User: The target is the phosphocarrier protein HPr from Actinomycetes.

Target sequence: MPSRTTTIAAASGLHARPAAMFVQAASKSSLAVTIGRPGETPVDARSILSVMGLGAKCGETVELTVEGEGAEQVLDDLIANLQTDPEA

Starting minibinder: NNKREEVEVPIPGYPGSVLVIKEGDRVVVRARKKGAIVPKVIKAAYEEFKKAGYEIIEYKPDRLIFKADASIEDLREIFATIAFLVALKEANQ

The predicted pose of the binder on its target:
């Protein structure tokens, strides 16, 4: 079950517009995706309420996990998403 | 006791809005301005709060009632984000 860490580039963190864009990207595939702080219980990355509740801030490290066939490509796409500030 | 607080949340790029009303721990979300995707915003909110384990009192295409201990400012931000997500999904059909 592949997982990777990255940092949040969005200046506002995973909140409002950046959170919605991340959730949309995570929802594009049929694969299960979780996001969380390393060592903590992750949340469903396809749920806007859960992602907003995580409250990940700019520069914070998060861990993504994706299950199923094609998980590595989904991780690549989601990491690229989180490393881009859509409000810049 | 607690004052009734409310906020109107528009849907970015589409006609329509929802009104979010908080009185104590009771939250009412209903269609305010007409728009074809308003029921989609209310449905998306219903699915999110139900999945998160909130107590849902009523769900209809034009109204959602649930219990939550969140400020009106937090609710505004949540519903604005849900409305934006629904608008994004609508645009990327």
């Amino acid at each position: 079950m592949p997982s990777r860490t990255t940092t949040i580039a969005a200046a506002s963190g995973l909140h409002a517009r950046p959170a919605a864009m991340f959730v949309q990207a995570a929802s594009k595939s049929s694969l299960a995706v979780t996001i969380g702080r390393p060592g903590e219980t992750p949340v469903d990355a396809r749920s806007i309420l859960s992602v907003m509740g995580l409250g990940a801030k700019c520069g914070e490290t998060v861990e993504l996990t994706v299950e199923g066939e094609g998980a590595e490509q989904v991780l690549d796409d989601l990491i690229a998403n989180l490393q881009t500030d859509p409000e810049a | 006791n607690n004052k009734r607080e409310e906020v109107e949340v528009p849907i970015p790029g589409y006609p329509g809005s929802v009104l979010v009303i908080k009185e104590g721990d009771r939250v009412v979300v209903r269609a305010r301005k007409k728009g074809a995707i308003v029921p989609k915003v209310i449905k998306a909110a219903y699915e999110e709060f139900k999945k998160a384990g909130y107590e849902i009192i009523e769900y209809k295409p034009d109204r959602l009632i649930f219990k939550a201990d969140a400020s009106i400012e937090d609710l505004r931000e949540i519903f604005a984000t849900i409305a934006f997500l629904v608008a994004l999904k609508e645009a990327n059909q």

Expert: Every structure and binding effect described here is computed, with nothing measured.

User: What does A31R do to the binder?

Expert: Predicted binding is essentially unchanged. This position on the binder's third strand makes no lasting target contact as either alanine or arginine. The starting design remains the baseline.

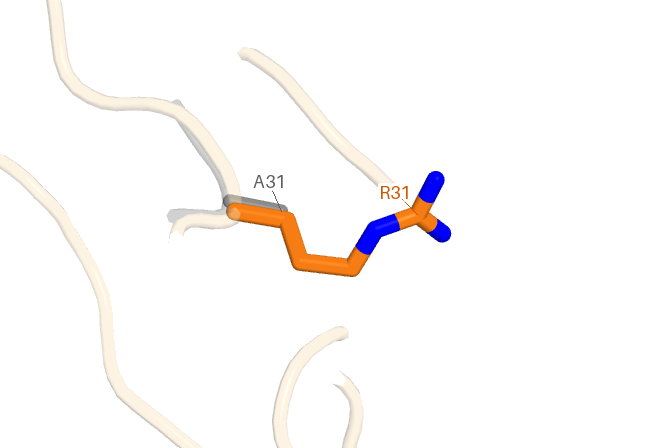
A31R has no target residue near enough to draw; close-ups show old side chains in gray, new ones in orange and target residues in blue. These views use one predicted model apiece and draw its polar contacts as dashes; the description keeps to bonds found in a majority of the models.

User: What about A52L with L88F?

Expert: The pair is expected to hurt and is dropped. In the binder's first helix, Leu52 rests against the target's Leu49, which alanine only grazed. In the second helix, Phe88 keeps leucine's contacts with target Met21 and Gln24 but loses Ala20 and a backbone hydrogen bond to Gln24. Those losses may outweigh the added packing.

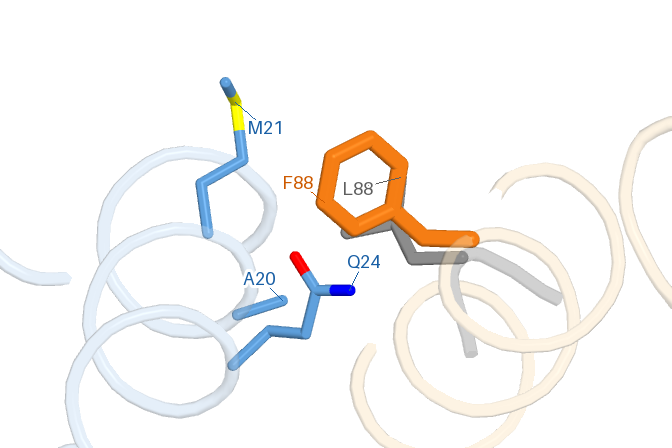
L88F beside target Ala20, Met21 and Gln24.

User: And Y54L with L88H?

Expert: This is a far better predicted binder and becomes the baseline. Loop position 54 only brushes target Leu49 either way. The binder shifts, however, and His88 lies against target Lys28 and hydrogen-bonds to its backbone, away from leucine's old site around Ala20, Met21 and Gln24.

Binder Asp74 takes over Glu77's hydrogen bond to target His15, while Glu77 settles against target Ala16 and Arg17. Binder Lys51 loses its salt bridge to target Asp44. The new placement plausibly explains the gain, though neither edit can be credited alone.

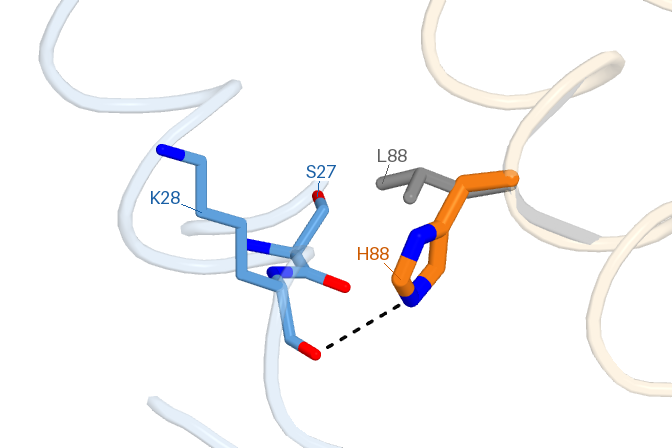
L88H with target Ser27 and Lys28, the old binder overlaid on the new pose.

User: How does E77I fare?

Expert: The modelled interaction gets weaker, so the baseline keeps Glu77. Glutamate touches the target's Ala16, Arg17 and Ala20, whereas the shorter, branched isoleucine reaches only Ala16. Binder Thr81 also loses a hydrogen bond to target Gln24, and binder Phe84 leaves target Lys28, suggesting that the helix sits less snugly in this design.

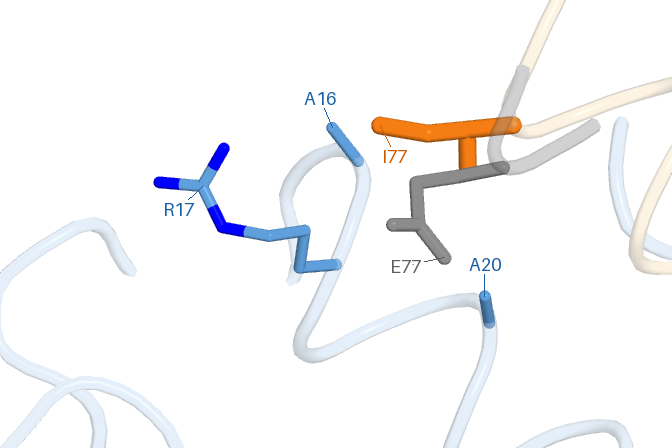
E77I near target Ala16, Arg17 and Ala20.

User: What happens with A52F and F84E?

Expert: Predicted binding is much weaker, and both are discarded. Binder Phe52 covers target Ser47, Leu49 and Ser50, much more than alanine reached. Binder Glu84 trades the ring's packing on target Gln24 and Lys28 for a salt bridge with Arg17. The pose moves, breaking the bond from binder Asp74 to target His15. The new contacts seem to come at the cost of a more favorable placement.

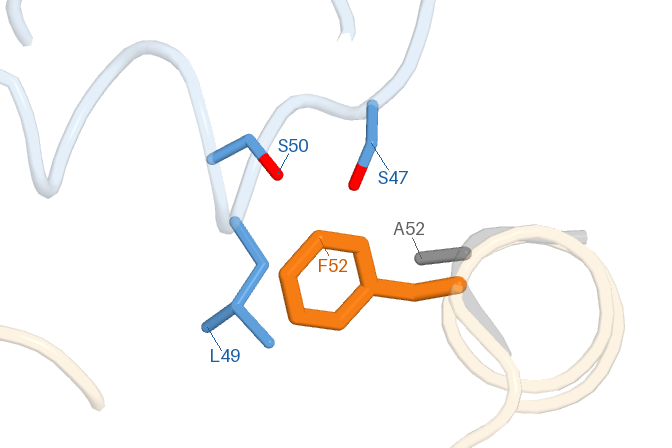
A52F with target Ser47, Leu49 and Ser50, the old binder overlaid on the new pose.

User: What about E48R and F49Y?

Expert: The predicted effect is strongly negative, with no reliable pose, so the baseline stands. Binder Glu48 normally hydrogen-bonds to target Ser47 and the backbone of Ile48 and Leu49, while binder Phe49 leans on that leucine. These target residues mark the start of a helix, where exposed backbone NH groups suit a carboxylate. Arginine cannot accept such bonds, making it the likelier cause.

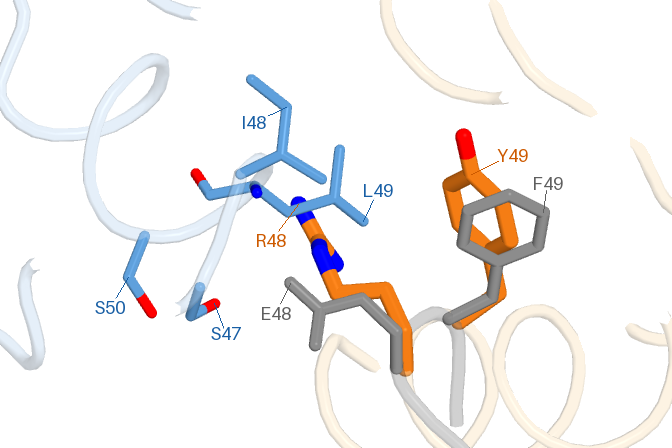
E48R and F49Y, overlaid on the earlier pose, near target Ser47, Ile48, Leu49 and Ser50.

User: And F49M, D74Q and E77Y together?

Expert: They make a far poorer predicted binder that has no dependable placement and is set aside. The edits alter the binder's contacts with target Leu49 (Phe49), His15 (Asp74) and the patch around Arg17 (Glu77). Removing acids near an arginine may be costly, but the individual effects cannot be separated.

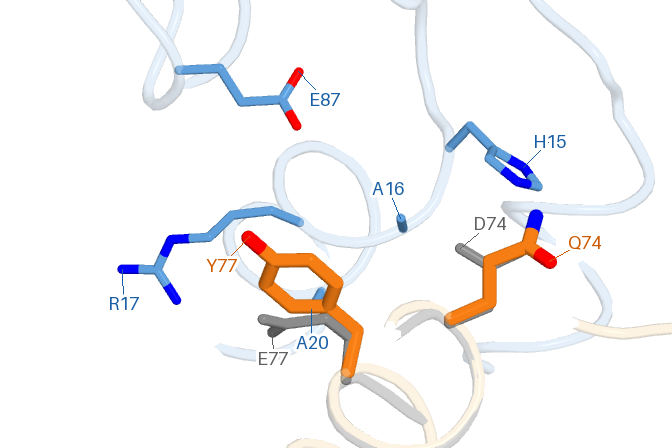
E77Y and D74Q, overlaid on the earlier pose, near target His15, Ala16, Arg17 and Ala20.

User: What comes of D74E with F84N?

Expert: The modelled interaction gets much weaker, and neither is kept. Binder Glu74 retains aspartate's charge but loses its hold on target His15. Binder Asn84 lies against target Ala16 and Arg17 instead of Gln24 and Lys28. As the pose shifts, binder Glu48 also loses its bond to the backbone of target Leu49. Side-chain length at 74, the ring at 84, or both may matter.

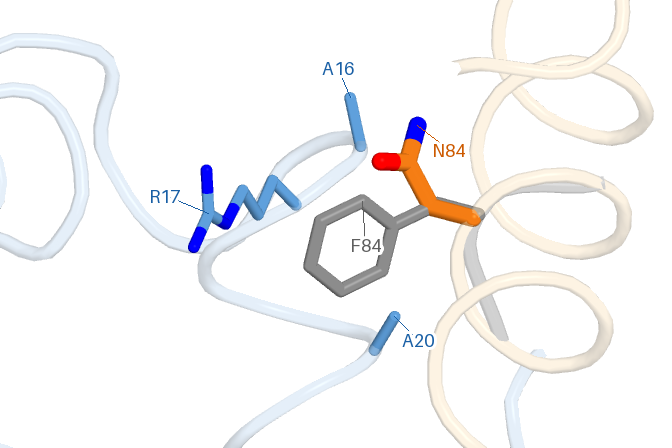
F84N with target Ala16, Arg17 and Ala20, the old binder overlaid on the new pose.

User: What does I78M do by itself?

Expert: It is expected to hurt badly, so Ile78 stays. This binder residue nestles against the target's hydrophobic Ile48, Leu49 and Met52, and with methionine no convincing pose emerges. Since both side chains are nonpolar, isoleucine's compact, branched shape is probably important.

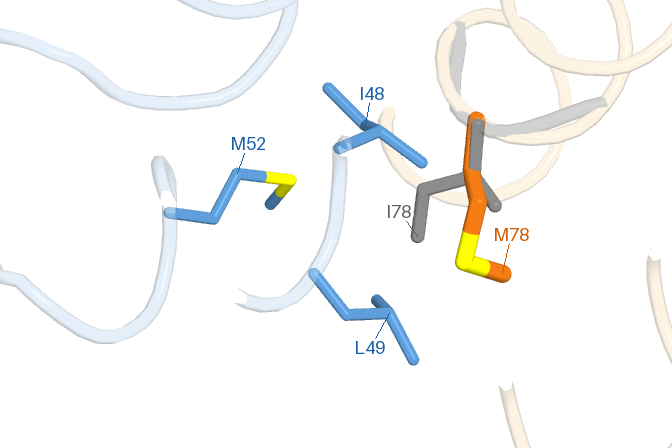
I78M, overlaid on the earlier pose, beside target Ile48, Leu49 and Met52.

User: And L85N?

Expert: Predicted binding is stronger, and this design becomes the baseline. Binder Leu85 only skims target Val23, Ser27 and Arg46. Asparagine, whose amide can both donate and accept hydrogen bonds, links to Ser27 and the backbone of Arg46. Binder His88 also gains a bond to target Ser30. A polar side chain apparently uses partners here that leucine cannot.

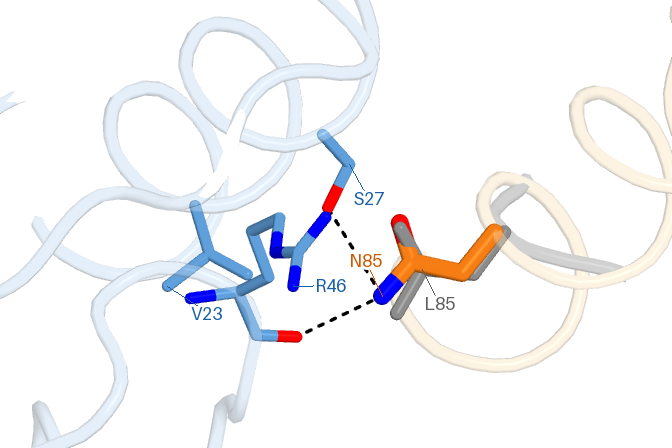
L85N among target Val23, Ser27 and Arg46.

User: How about F49Y, E77L and H88R?

Expert: The predicted effect is about neutral, and the baseline is unchanged. Binder Tyr49 still rests on target Leu49, and binder Leu77 keeps target Ala16 and Arg17 but not Ala20. Binder Arg88 retains histidine's packing on target Lys28 and its bond to the Ser27 backbone, while losing those to Ser30 and the Lys28 backbone. The bond from binder Asp74 to target His15 also goes. These hydrogen bonds appear dispensable in this combination.

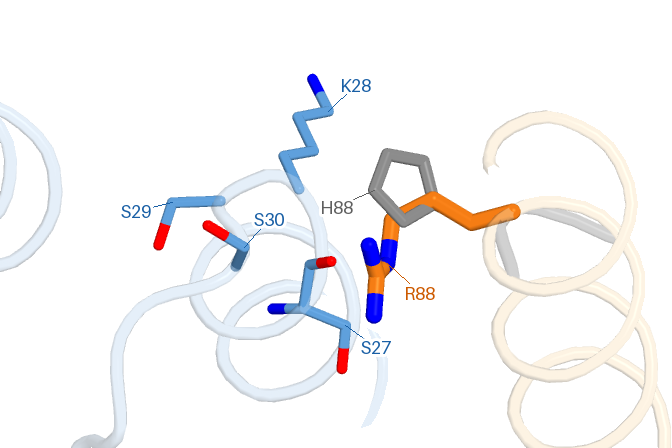
H88R near target Ser27, Lys28, Ser29 and Ser30.

User: What is the effect of A70L?

Expert: The modelled interaction stays about the same, and the edit is not carried forward. Neither side chain at this binder loop position settles against the target, so the extra hydrophobic surface seems to go unused.

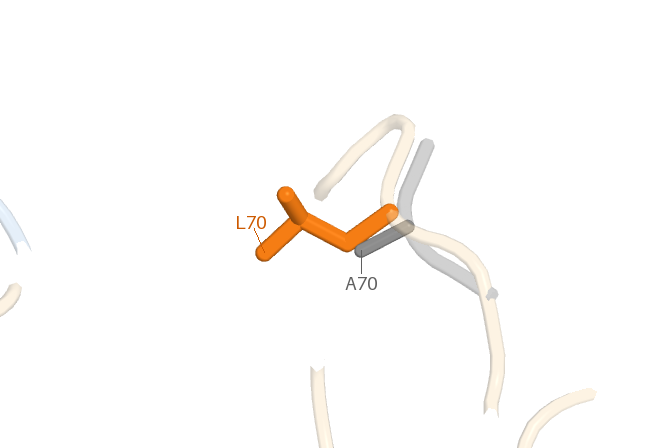
A70L, with no target residue close enough to show.

User: What about I78A?

Expert: This is a much poorer predicted binder, so isoleucine stays. Binder Ala78 still touches target Ile48 but no longer reaches Leu49 or Met52. Together with the methionine result, this suggests that the site needs both enough bulk and a matching shape.

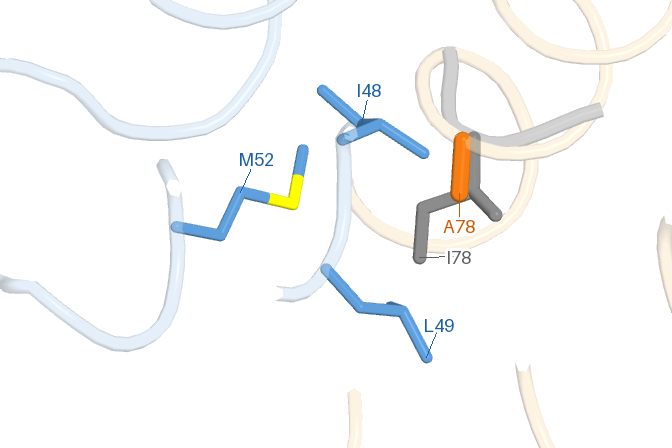
I78A facing target Ile48, Leu49 and Met52.

User: And L54Y, E77I and H88L together?

Expert: The combination is expected to help and becomes the baseline. Binder Tyr54 just brushes target Leu49, which Leu54 no longer touched. Binder Leu88 gives up histidine's hydrogen bonds but packs against target Ser27 and Lys28. Binder Ile77 contacts target Ala16 and Arg17, missing glutamate's Ala20. Elsewhere, binder Asp74 gains contact with target Ala16, and binder Thr81 leaves target Gln24.

E77I alone was unfavorable, so its effect may depend on the other residues present, or the accompanying edits may compensate. The contacts do not settle which.

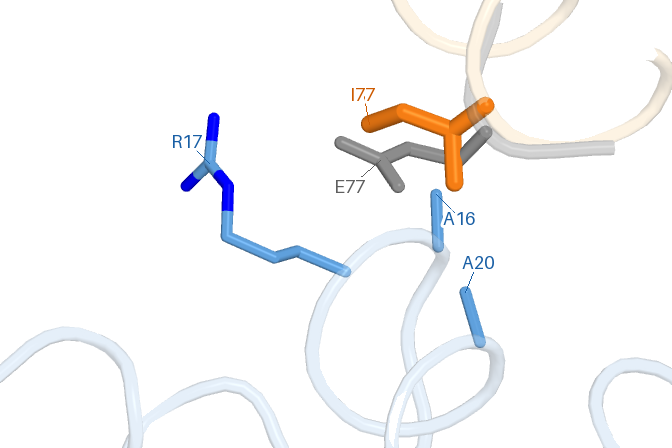
E77I alongside target Ala16, Arg17 and Ala20.

User: What do I77E, T81Y and F84E do?

Expert: Predicted binding is far weaker, with no trustworthy pose, and the baseline holds. Binder Thr81 sits between target Val23 and Ile48, where tyrosine may be too large. The design also replaces the binder's nonpolar contacts with target Ala16 and Arg17 (Ile77) and Gln24 and Lys28 (Phe84). Glu77 served in earlier baselines, so suspicion falls more on the other edits.

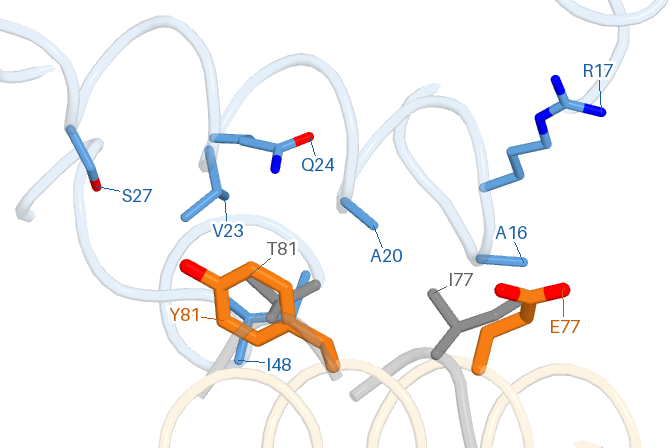
T81Y and I77E near target Ala16, Arg17, Ala20, Val23, Gln24, Ser27 and Ile48.

User: What about E48L alone?

Expert: Its predicted effect is strongly negative, so Glu48 is retained. Binder Leu48 still touches target Leu49 but cannot make glutamate's hydrogen bonds to Ser47 and the backbone of Ile48 and Leu49. Binder contacts as distant as Ile77 with target Arg17 also disappear. This single edit supports the idea that the carboxylate anchors the interface.

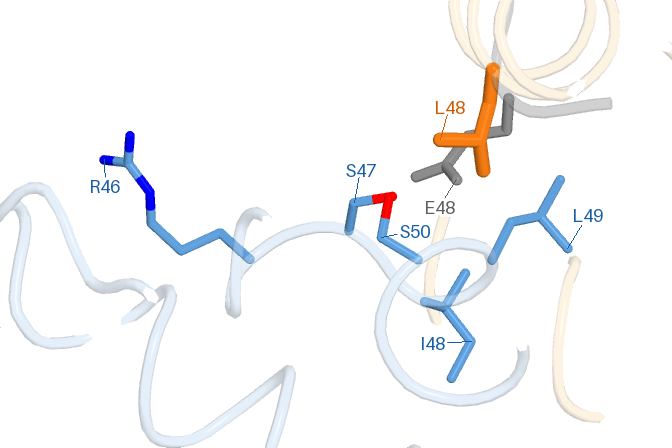
E48L beside target Arg46, Ser47, Ile48, Leu49 and Ser50.

User: And E48R with F84W?

Expert: The modelled interaction gets far weaker, without a credible pose, and the pair is dropped. Arginine again removes the binder's hydrogen-bond acceptor near target Ser47. That could suffice, so little can be inferred about tryptophan replacing binder Phe84 against target Gln24 and Lys28.

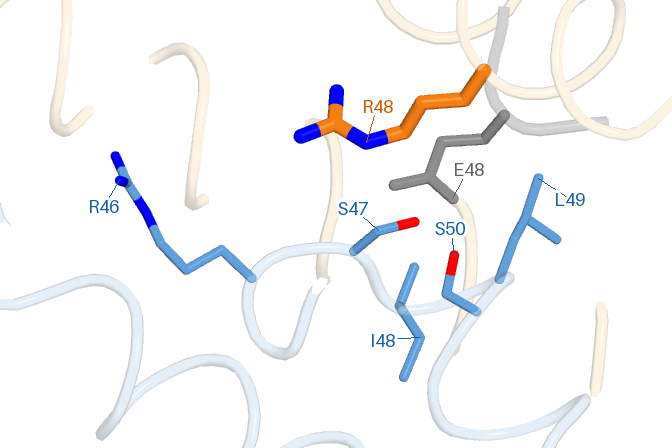
E48R beside target Arg46, Ser47, Ile48, Leu49 and Ser50.

User: How does K51Y fare?

Expert: Predicted binding hardly changes, and the baseline keeps Lys51. Its salt bridge vanished with the early shift in pose, and either side chain at this binder position only grazes target Ser50.

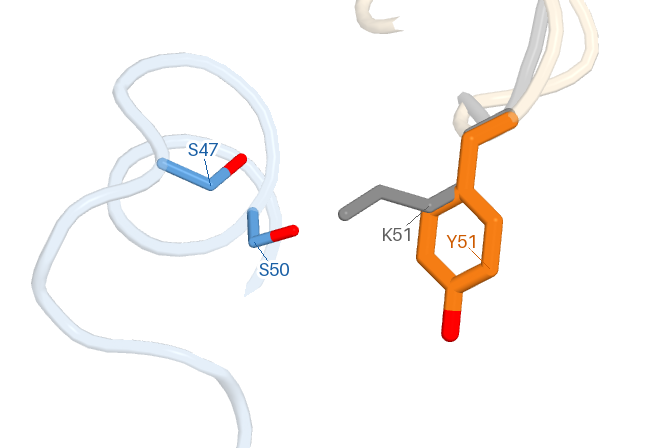
K51Y near target Ser47 and Ser50.

User: What about F49Y with I78R?

Expert: They are expected to hurt severely, leave the pose uncertain and are not kept. Binder Phe49 normally contacts target Leu49, as tyrosine did in an earlier neutral design. The likelier problem is Arg78, which replaces the binder's isoleucine with a long, charged side chain facing the target's nonpolar Ile48, Leu49 and Met52.

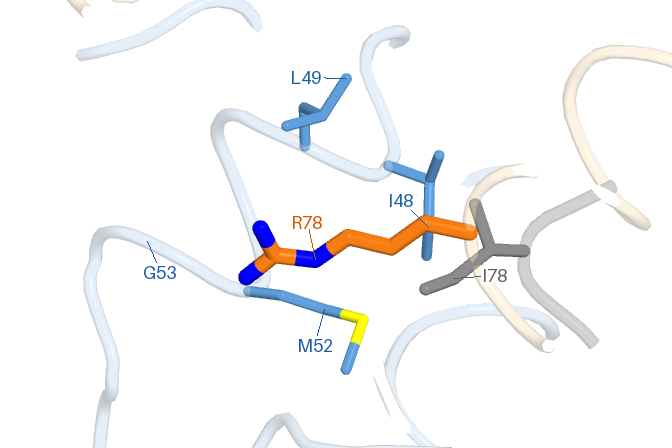
I78R, overlaid on the earlier pose, near target Ile48, Leu49, Met52 and Gly53.

User: Which design is best overall?

Expert: It is the baseline reached with L54Y, E77I and H88L: NNKREEVEVPIPGYPGSVLVIKEGDRVVVRARKKGAIVPKVIKAAYEEFKKAGYEIIEYKPDRLIFKADASIEDLRIIFATIAFNVALKEANQ

It is a far better predicted binder than the start, with a confidently modelled interface. Because positions 54 and 88 return to their original residues, only E77I and L85N distinguish it, yet its second helix keeps the shifted placement.

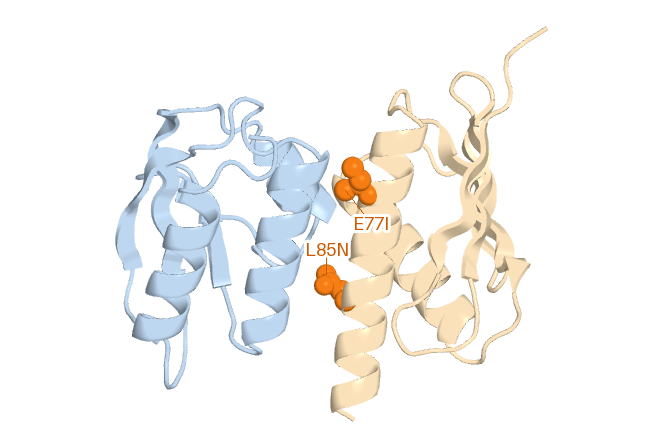
The final complex, with the target pale blue, the binder pale orange and side chains that differ from the start as orange spheres.

User: What does this target want from a binder?

Expert: The predictions favor two anchors: Glu48, accepting hydrogen bonds from target Ser47 and the backbone just beyond it, and a branched, hydrophobic Ile78 against target Ile48, Leu49 and Met52. Binder Phe49, Ala52, Thr81 and Ile82 pack around that same patch. They also favor a polar Asn85 bridging target Ser27 and the Arg46 backbone.

In the best model, binder Asp74 bonds to target His15, Glu73 pairs with target Arg17, and Phe84 covers target Gln24 and Lys28. Binder positions 77 and 88 accept polar or nonpolar side chains depending on context, while the edits at 31, 51 and 70 make little predicted difference.

The predictions argue against removing the acid at 48 or reshaping the side chain at 78. Polar replacements at 84 and bulky ones at 52 or 81 also look risky, though that evidence comes only from combined edits.